The target is the Vibrio solitary outer membrane autotransporter beta-barrel domain-containing protein.

Target sequence, possibly a single domain: MENSFAATIVLSDSDVFTVGISDFDPNEFLNTDNENWGTEDSIDNRKKYAVSTLPYTFELSDPDAINQHSVLLRLSGMVTEETLQFAADEPKDDFRQVIVDLYAAYRFRHTFNEHWSFEPGFGVHLLRYENTLDYNSPTGKQVAPYLDNLLFNTTAWANVYEPHFKLKYQAEESWGRWNVSSSWHYFYGYGWGDANQGDIGHPEGWYIANTITGVYDFSQVGRSVQSIYSSLRRVDVGSDIQQPLGTSMYYEASVGWLMTPPFEISFIDNIGIGLSLNYGSAFKGGSIVLFFNQD

Starting minibinder sequence: GRSKSIDKLQAALRGITDKETRRKILKAIFVLAQSDTVSKKIRKQLLEIAKELVEDYKSDLGDDDDDDVIEQLAALIKKSEQ

Predicted complex (target, then binder):
């Protein structure tokens, strides 16, 4: 149970709106059998997942201030689908997990110079877990009276605390802009609820996300600047995150289109749409990304 | 001590005498122990009862049954504890 909450926390880490696409498989897209992209031997038990996120950041300081304060509120939903096979000669049983994550974080950004900034923060998650298992196999049906509301067809909750920080280098160029960042996260919490006879445990983990992002300005029509956004992110993970992911690291890649609005709109500097891929873990899927005021 | 629910599960499974059903049950417990829905404490208890059931089933195998599958599952459970 700790592992389910830990996976949700790391996979929900987004400051942009996302809408998950559960049936998108990077290996089918790239036509490869790479272990970091999944193999046929490891794919048979891979989880289909979709994560949708709704973040909002309240900036509490001047944009030009050396010291900036912000509060992030984020609502996330993660759906995981997989099959369980209790016996090789029996039908697979359908297993579905839904986790909702309400997250609030305070962040403080110190800007050293035109390039470097450091952003410590602290956040709190409130998570609700629910699963369903459809017992289709004879062996599954035989054990069902002992497993219902213990392991399957059950609920749990968790409160999780997340100190974190980010170090960022950013630069503007004639063709656009780019940045490299390293964000470092630790979390620890406690659970409660019906699952596991109330023994939910203490979700605990760490992850380090190293990201390179580029924005290439390829056209301008009036005030509207048209750009290509690209991003590559490597996430290294530990503790309760490793088991559900089946790995100690994974990659996320994003590509999108940004534009400055053709007429001035309050609160909107740019908007865009893109696609993001997660690969190298047991979770296969992707998301549509909606950009608002992307740096 | 173990959870009351785990003890009840083990007691119910000890009543099963059919060999094919025993093999399926051991595999099912091993699959459950690897599930993300299982807490660390409950996972340890599931593996503990699986080990105890394997020992019980090996005792019953002394009646002419050549059941390499139970011994193979016992080896897998022992290996998973590393």
């Amino acid at each position: 149970m700790e592992n389910s909450f830990a996976a949700t926390i790391v996979l929900s880490d987004s400051d942009v709106f996302t809408v998950g696409i559960s049936d998108f498989d990077p290996n089918e897209f790239l036509n490869t059998d790479n272990e970091n992209w999944g193999t046929e031997d490891s794919i048979d038990n891979r989880k289909k997942y979709a994560v949708s996120t709704l973040p909002y950041t309240f900036e509490l300081s001047d944009p030009d201030a050396i010291n900036q304060h912000s509060v992030l509120l984020r609502l996330s939903g993660m759906v995981t689908e997989e099959t369980l096979q209790f016996a090789a000669d029996e039908p697979k049983d359908d297993f579905r997990q839904v986790i909702v994550d309400l997250y609030a974080a305070y962040r403080f950004r110190h800007t050293f110079n035109e390039h470097w900034s450091f952003e410590p923060g602290f956040g709190v998650h409130l998570l609700r877990y629910e699963n369903t298992l459809d017992y289709n196999s004879p062996t599954g049906k035989q054990v069902a009276p002992y497993l219902d509301n213990l392991l399957f067809n059950t609920t749990a909750w968790a409160n999780v605390y997340e100190p974190h920080f980010k170090l960022k280098y950013q630069a503007e160029e004639s063709w656009g802009r780019w940045n490299v960042s390293s964000s470092w996260h630790y979390f620890y919490g406690y659970g409660w609820g019906d699952a596991n006879q109330g023994d939910i445990g203490h979700p605990e983990g760490w992850y380090i996300a190293n990201t390179i992002t580029g924005v290439y300005d390829f056209s301008q029509v009036g005030r509207s600047v048209q750009s290509i956004y690209s991003s590559l992110r490597r996430v290294d993970v530990g503790s309760d995150i490793q088991q559900p992911l089946g790995t100690s690291m994974y990659y996320e890649a994003s590509v999108g289109w940004l534009m400055t609005p053709p007429f001035e709109i309050s609160f909107i500097d740019n908007i865009g749409i893109g696609l993001s891929l997660n690969y190298g873990s047991a979770f296969k899927g992707g998301s549509i990304v909606l950009f608002f005021n992307q740096d | 001590g173990r959870s009351k629910s785990i003890d009840k599960l083990q007691a119910a499974l000890r009543g099963i005498t059919d060999k094919e059903t025993r093999r399926k049950i051991l595999k099912a417990i091993f699959v459950l122990a690897q599930s993300d829905t299982v807490s660390k404490k409950i996972r340890k208890q599931l593996l503990e009862i699986a080990k105890e059931l394997v020992e019980d089933y090996k005792s019953d195998l002394g009646d002419d049954d050549d059941d390499d599958v139970i011994e193979q599952l016992a080896a897998l459970i022992k290996k998973s504890e590393q």

All structures and binding effects described here are computed, and only experiments could confirm them.

The first design makes the binder edits S3N and L9I. Loop residue S3 hydrogen-bonds to target Q197, and L9 in helix 1 rests against target Y146. The design ranks lower than the start and has no reliably predicted binding mode. Isoleucine's early branching may fit the aromatic ring poorly, but either edit could be responsible.

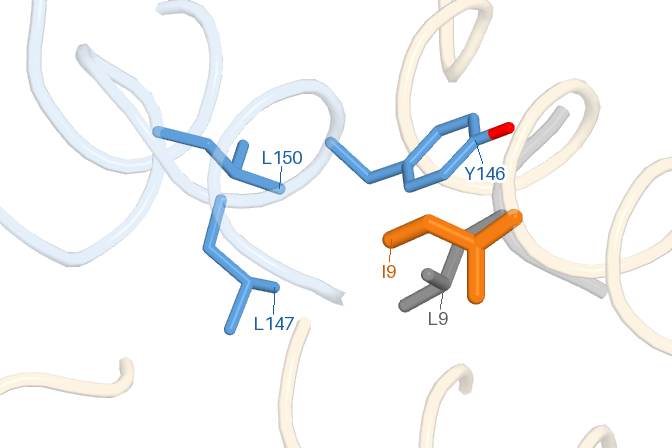
L9I near target Y146, L147 and L150, with the old side chain gray, the new one orange and target residues blue. The close-ups each come from a single predicted structure, whose polar contacts are dashed; the text counts only contacts that most of the models share.

S39N and L46E come next. Binder loop residue S39 lies against target N196 and hydrogen-bonds to it and to the D199 backbone, while L46 in helix 3 grazes target L151. Computed binding goes down, and the binder's placement becomes uncertain. Asparagine may disturb the serine's hydrogen bonds, or glutamate may be costly beside a hydrophobic surface.

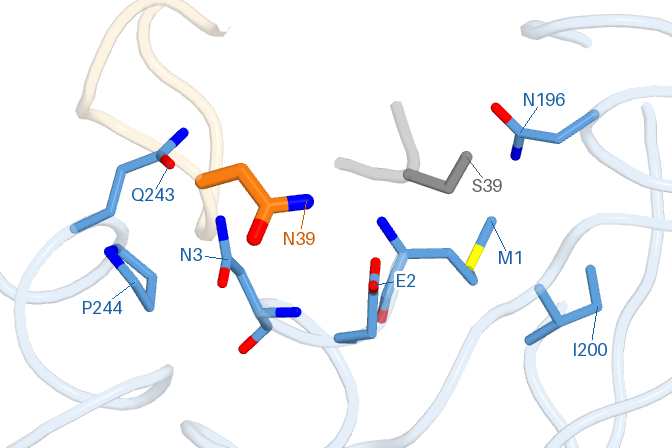
S39N laid onto the earlier pose, near target M1, E2, N196 and I200.

In helix 2, K24R and K27R exchange lysines for arginines. Binder K24 touches target A87 and forms salt bridges with D89 and E90, whereas binder K27 has no lasting partner. The edits are predicted to be tolerated, without gain, so the start remains the running best. R24 keeps the same contacts and R27 only brushes target F86, suggesting that the two cationic side chains serve equally well.

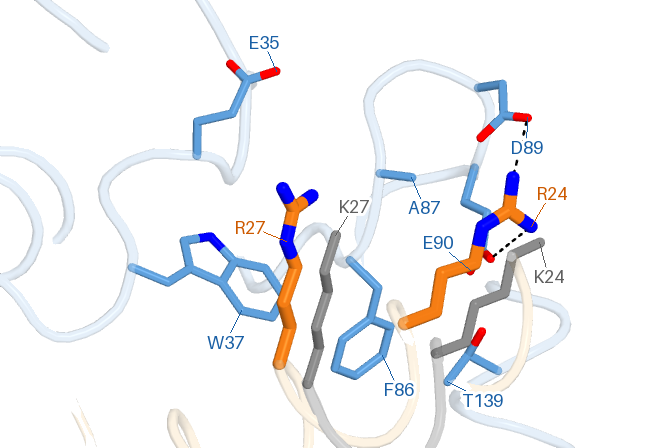
K24R and K27R near target F86, A87, D89 and E90.

Another design pairs S5L with L46Y. S5 in helix 1 contacts target L150 and hydrogen-bonds through its backbone to Q197, while binder L46 is at the fringe of target L151. The pair is predicted to destabilize the complex. No dependable arrangement emerges, so crowding by the larger side chains is only a possibility.

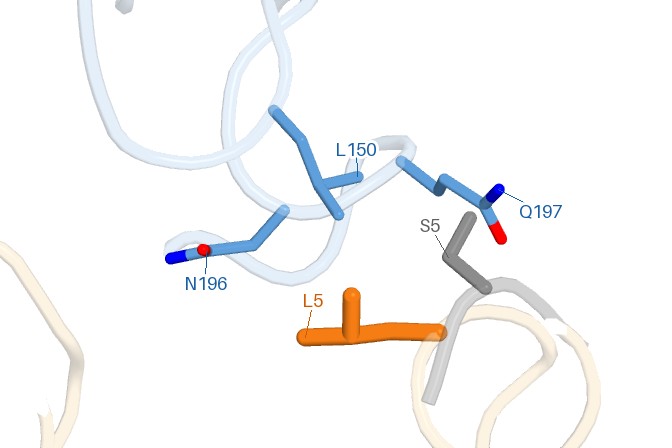
S5L near target L150, N196 and Q197.

I42Y and R43I alter neighbors in helix 3, where I42 leans on target N196 and R43 just reaches target N3 and Q243. This design ranks lower, with its docking unresolved. Tyrosine may be too bulky beside N196, or isoleucine may suit the polar surroundings of position 43 poorly.

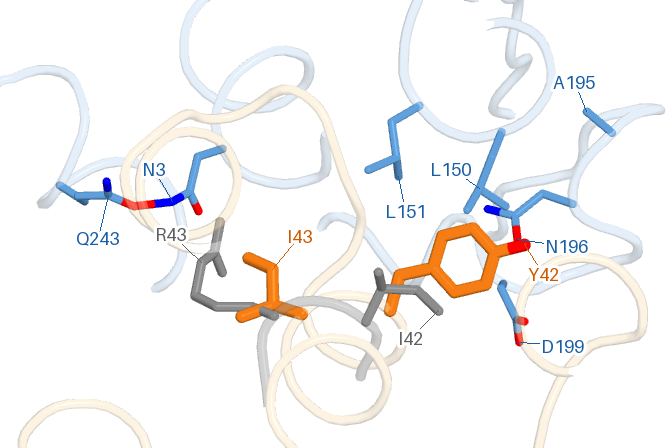
I42Y and R43I near target N3, N196 and Q243.

I25M is then combined with K40M. I25 in helix 2 lightly touches target V143. K40 in helix 3 contacts target E2, hydrogen-bonds to it through the backbone and forms a salt bridge with D240. Computed binding is about unchanged, and neither edit is kept. M25 settles against target V143, but M40 holds no steady contact, and binder S3, S5 and L32 lose interactions with target Q197, L150 and L151, respectively. Better packing may offset these losses.

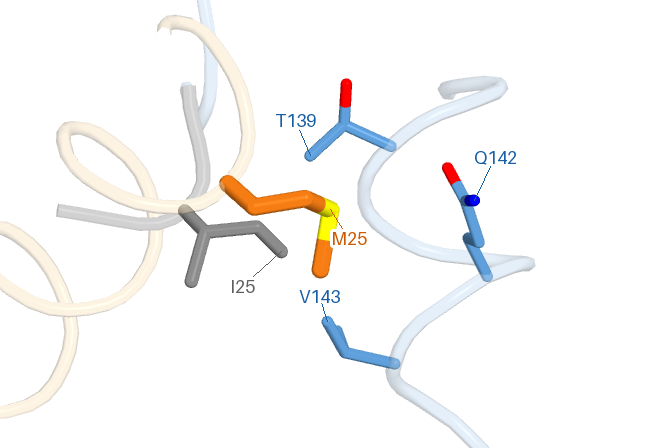
I25M near target T139, Q142 and V143.

V38M and S39H edit the loop between helices 2 and 3. Binder V38 shares a backbone hydrogen bond with target M1 and touches L151, while S39 bonds to target N196 and D199. The combination is predicted to be damaging and yields no well-defined complex. This closely held loop probably has little room for larger residues.

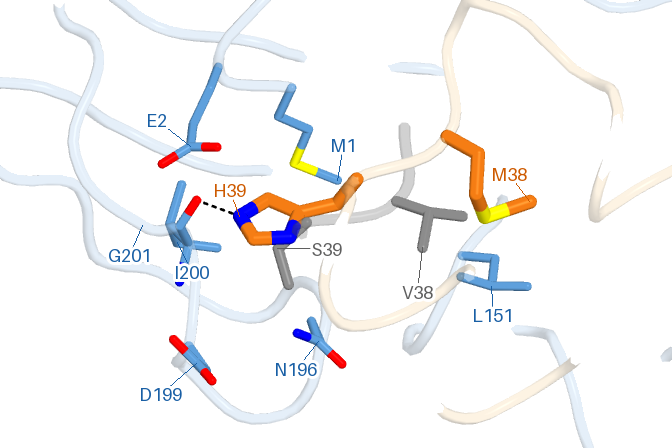
V38M and S39H near target M1, L151, N196 and D199.

S3T and S39D replace the binder serine that bonds to target Q197 and the one that bonds to target N196 and D199. Computed binding goes down, and the binder cannot be placed with confidence. Aspartate cannot donate serine's side-chain hydrogen bond and may be repelled by target D199, although S3T could also contribute.

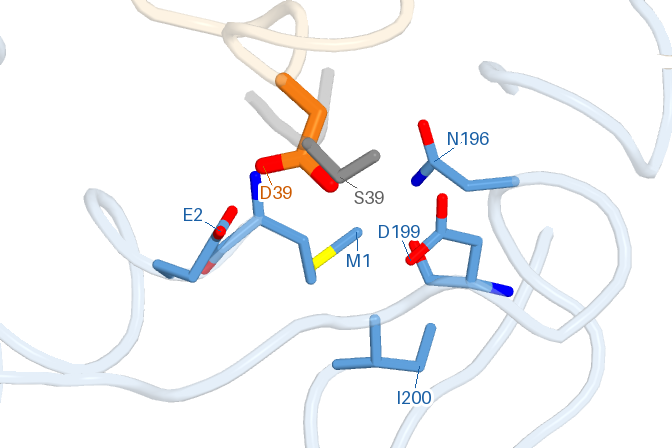
S39D laid onto the earlier pose, near target N196, D199 and I200.

I25M returns, now with A28V. Both sit in helix 2, where I25 skims target V143 and A28 lies against target F86. The design ranks higher and becomes the running best. V28 keeps the F86 contact and M25 lightly touches target T139, Q142 and V143, while binder D36 loses its hydrogen bond to target Q243. Valine plausibly covers the aromatic ring more fully. The earlier neutral result with I25M does not settle the credit, because K40M may have masked a benefit.

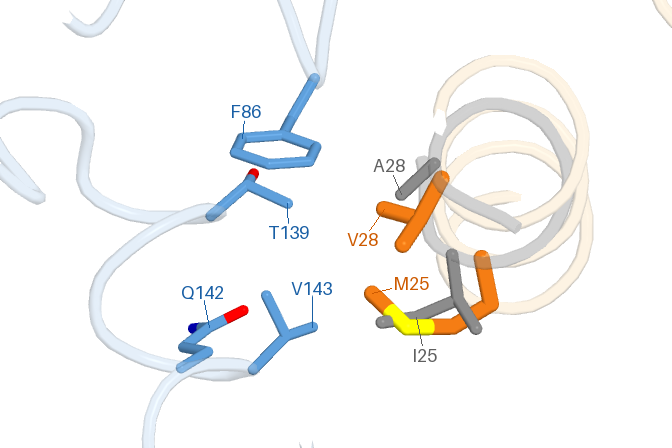
A28V and I25M near target F86, T139, Q142 and V143.

On this background come V38R and S39H. Binder V38 still meets target M1 and L151, and S39 touches target I200 as well as N196 and D199. The edits are predicted to destabilize the complex, leaving no trustworthy geometry. Every replacement tried at position 39 is larger than serine and accompanies a loss, which suggests a tight site, though none is tested alone.

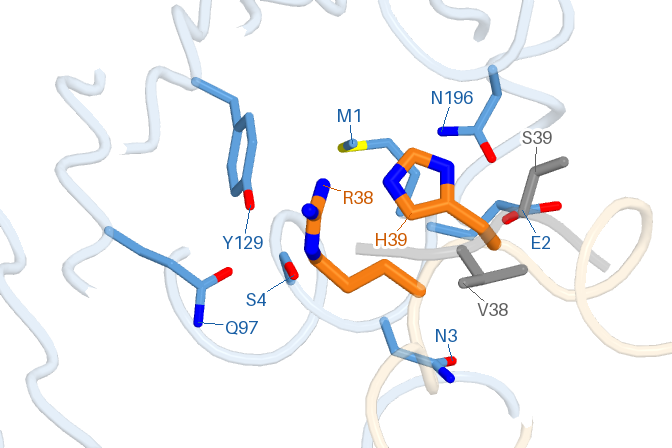
V38R and S39H laid onto the earlier pose, near target M1, Q97, Y129 and N196.

K24L and K27P revisit helix 2, where K24 contacts target A87 and pairs with E90, and K27 lacks a steady partner. The design ranks lower than the running best, and its binding mode is unclear. Proline may distort the helix, since it lacks the backbone hydrogen that helical bonding needs, and leucine cannot maintain the salt bridge.

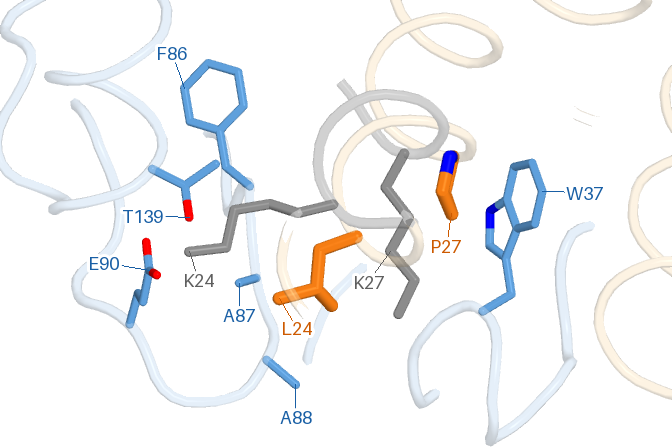
K24L and K27P near target F86, A87 and E90.

The next edits are T37S and R43Q. Binder loop residue T37 sits against target L151 and hydrogen-bonds to its backbone, to N131 and to N196. Binder R43 has only glancing contact with target N3 and Q243. Computed binding goes up sharply, and both edits are carried forward. S37 keeps the L151 and N196 interactions without the N131 bond, and Q43 has no persistent contact. Elsewhere, binder S5 and D36 gain hydrogen bonds to target Q197 and Q97, respectively, and binder L32 reaches target F86. Dropping threonine's methyl group may let the loop seat better, but the change at position 43 could matter too.

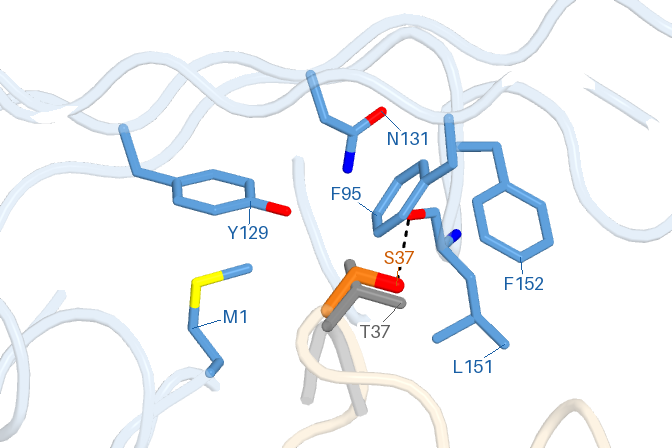
T37S near target N131, L151 and F152.

S5I and K24A follow. Binder S5 touches target L150 and bonds to Q197, while K24 now rests on target T139 and pairs with E90. This design ranks far lower. The binder adopts a different pose, with I5 against target L150, L151 and N196, its backbone bonded to N196, and A24 against target Q142. Added bulk at position 5, loss of the lysine, or both may displace the binder from its better seating.

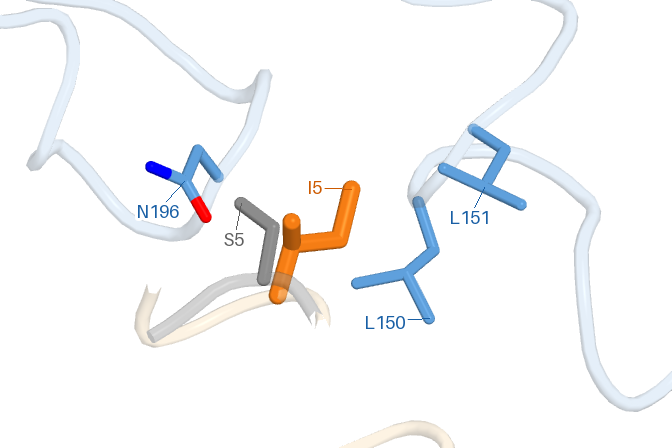
S5I near target L150, L151 and N196, with the old binder laid onto the new pose.

In helix 1, I6M and A12K change an isoleucine that grazes target L150 and an alanine that contacts target Y146. They are predicted to be tolerated, with no clear benefit, and are not kept. M6 lies against target L150 and Q197 and makes a backbone hydrogen bond to the latter. K12 retains the Y146 contact, probably through its aliphatic stem. The contacts do not explain why the added packing brings no gain.

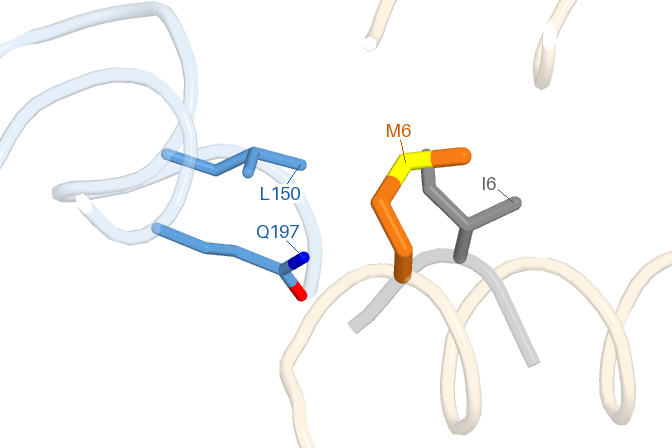
I6M near target L150 and Q197.

S35N and V54L edit binder residues in the loop and helix 3, respectively, neither of which steadily touches the target. The pair is predicted to be advantageous and joins the running best. N35 now lies against target F95 and F152, while L54 still makes no lasting contact. Binder M25 gains packing with target V143, although D36 loses its bond to target Q97 and S37 its packing with target L151. The flat amide may complement the aromatic patch, but an indirect effect of V54L cannot be excluded.

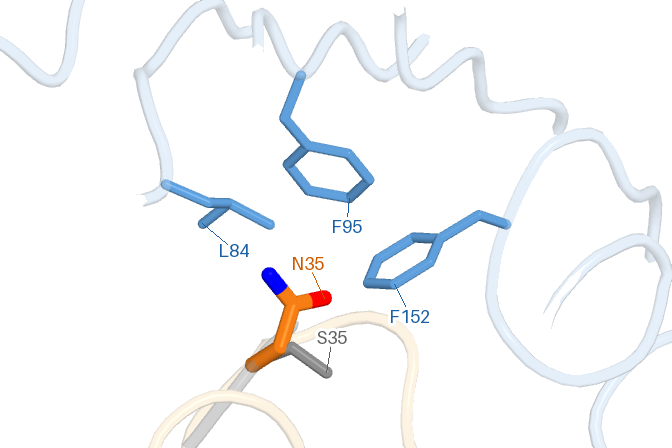
S35N near target L84, F95 and F152.

The overall best design carries I25M, A28V, S35N, T37S, R43Q and V54L. It ranks far higher than the start, and its interface is confidently predicted.

Final sequence: GRSKSIDKLQAALRGITDKETRRKMLKVIFVLAQNDSVSKKIQKQLLEIAKELLEDYKSDLGDDDDDDVIEQLAALIKKSEQ

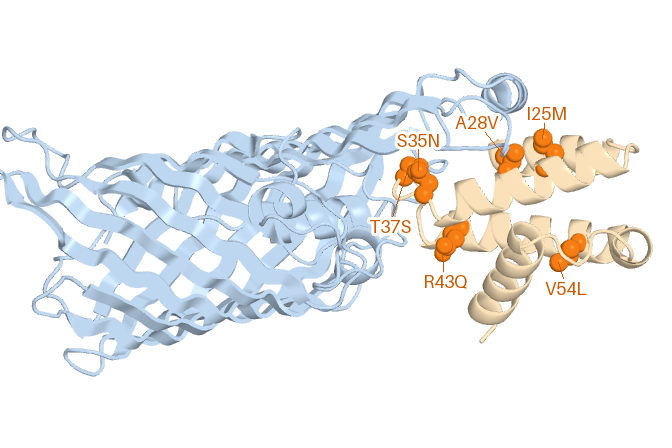
The final complex, with the target pale blue, the binder pale orange and side chains that differ from the start as orange spheres.

The predictions favor a binder that joins nonpolar helical faces to a compact, hydrogen-bonding loop. In helix 1, L9 and A12 cover target Y146, and the small S5 sits beside target L150 and Q197. Helix 2 offers M25 to target V143, V28 and V31 to target F86, and L32 to target F86, L147, L151 and F152. In the loop, the favored residues are asparagine at 35 against target F95 and F152, serines at 37 and 39, and valine at 38, with the backbones of D36 and V38 bonding to target M1. Helix 3 places I42 against target N196 and pairs K40 and K41 with target D240 and D199, although the K40 charge appears dispensable alongside I25M. Lysine or arginine suits binder position 24, near target E90 and T139.

Because the edits come in pairs, the cautions are inferences. The predictions favor avoiding larger side chains at binder positions 5, 38, 39 and 42, a nonpolar residue at 24, proline within helix 2, and glutamate or tyrosine in place of L46.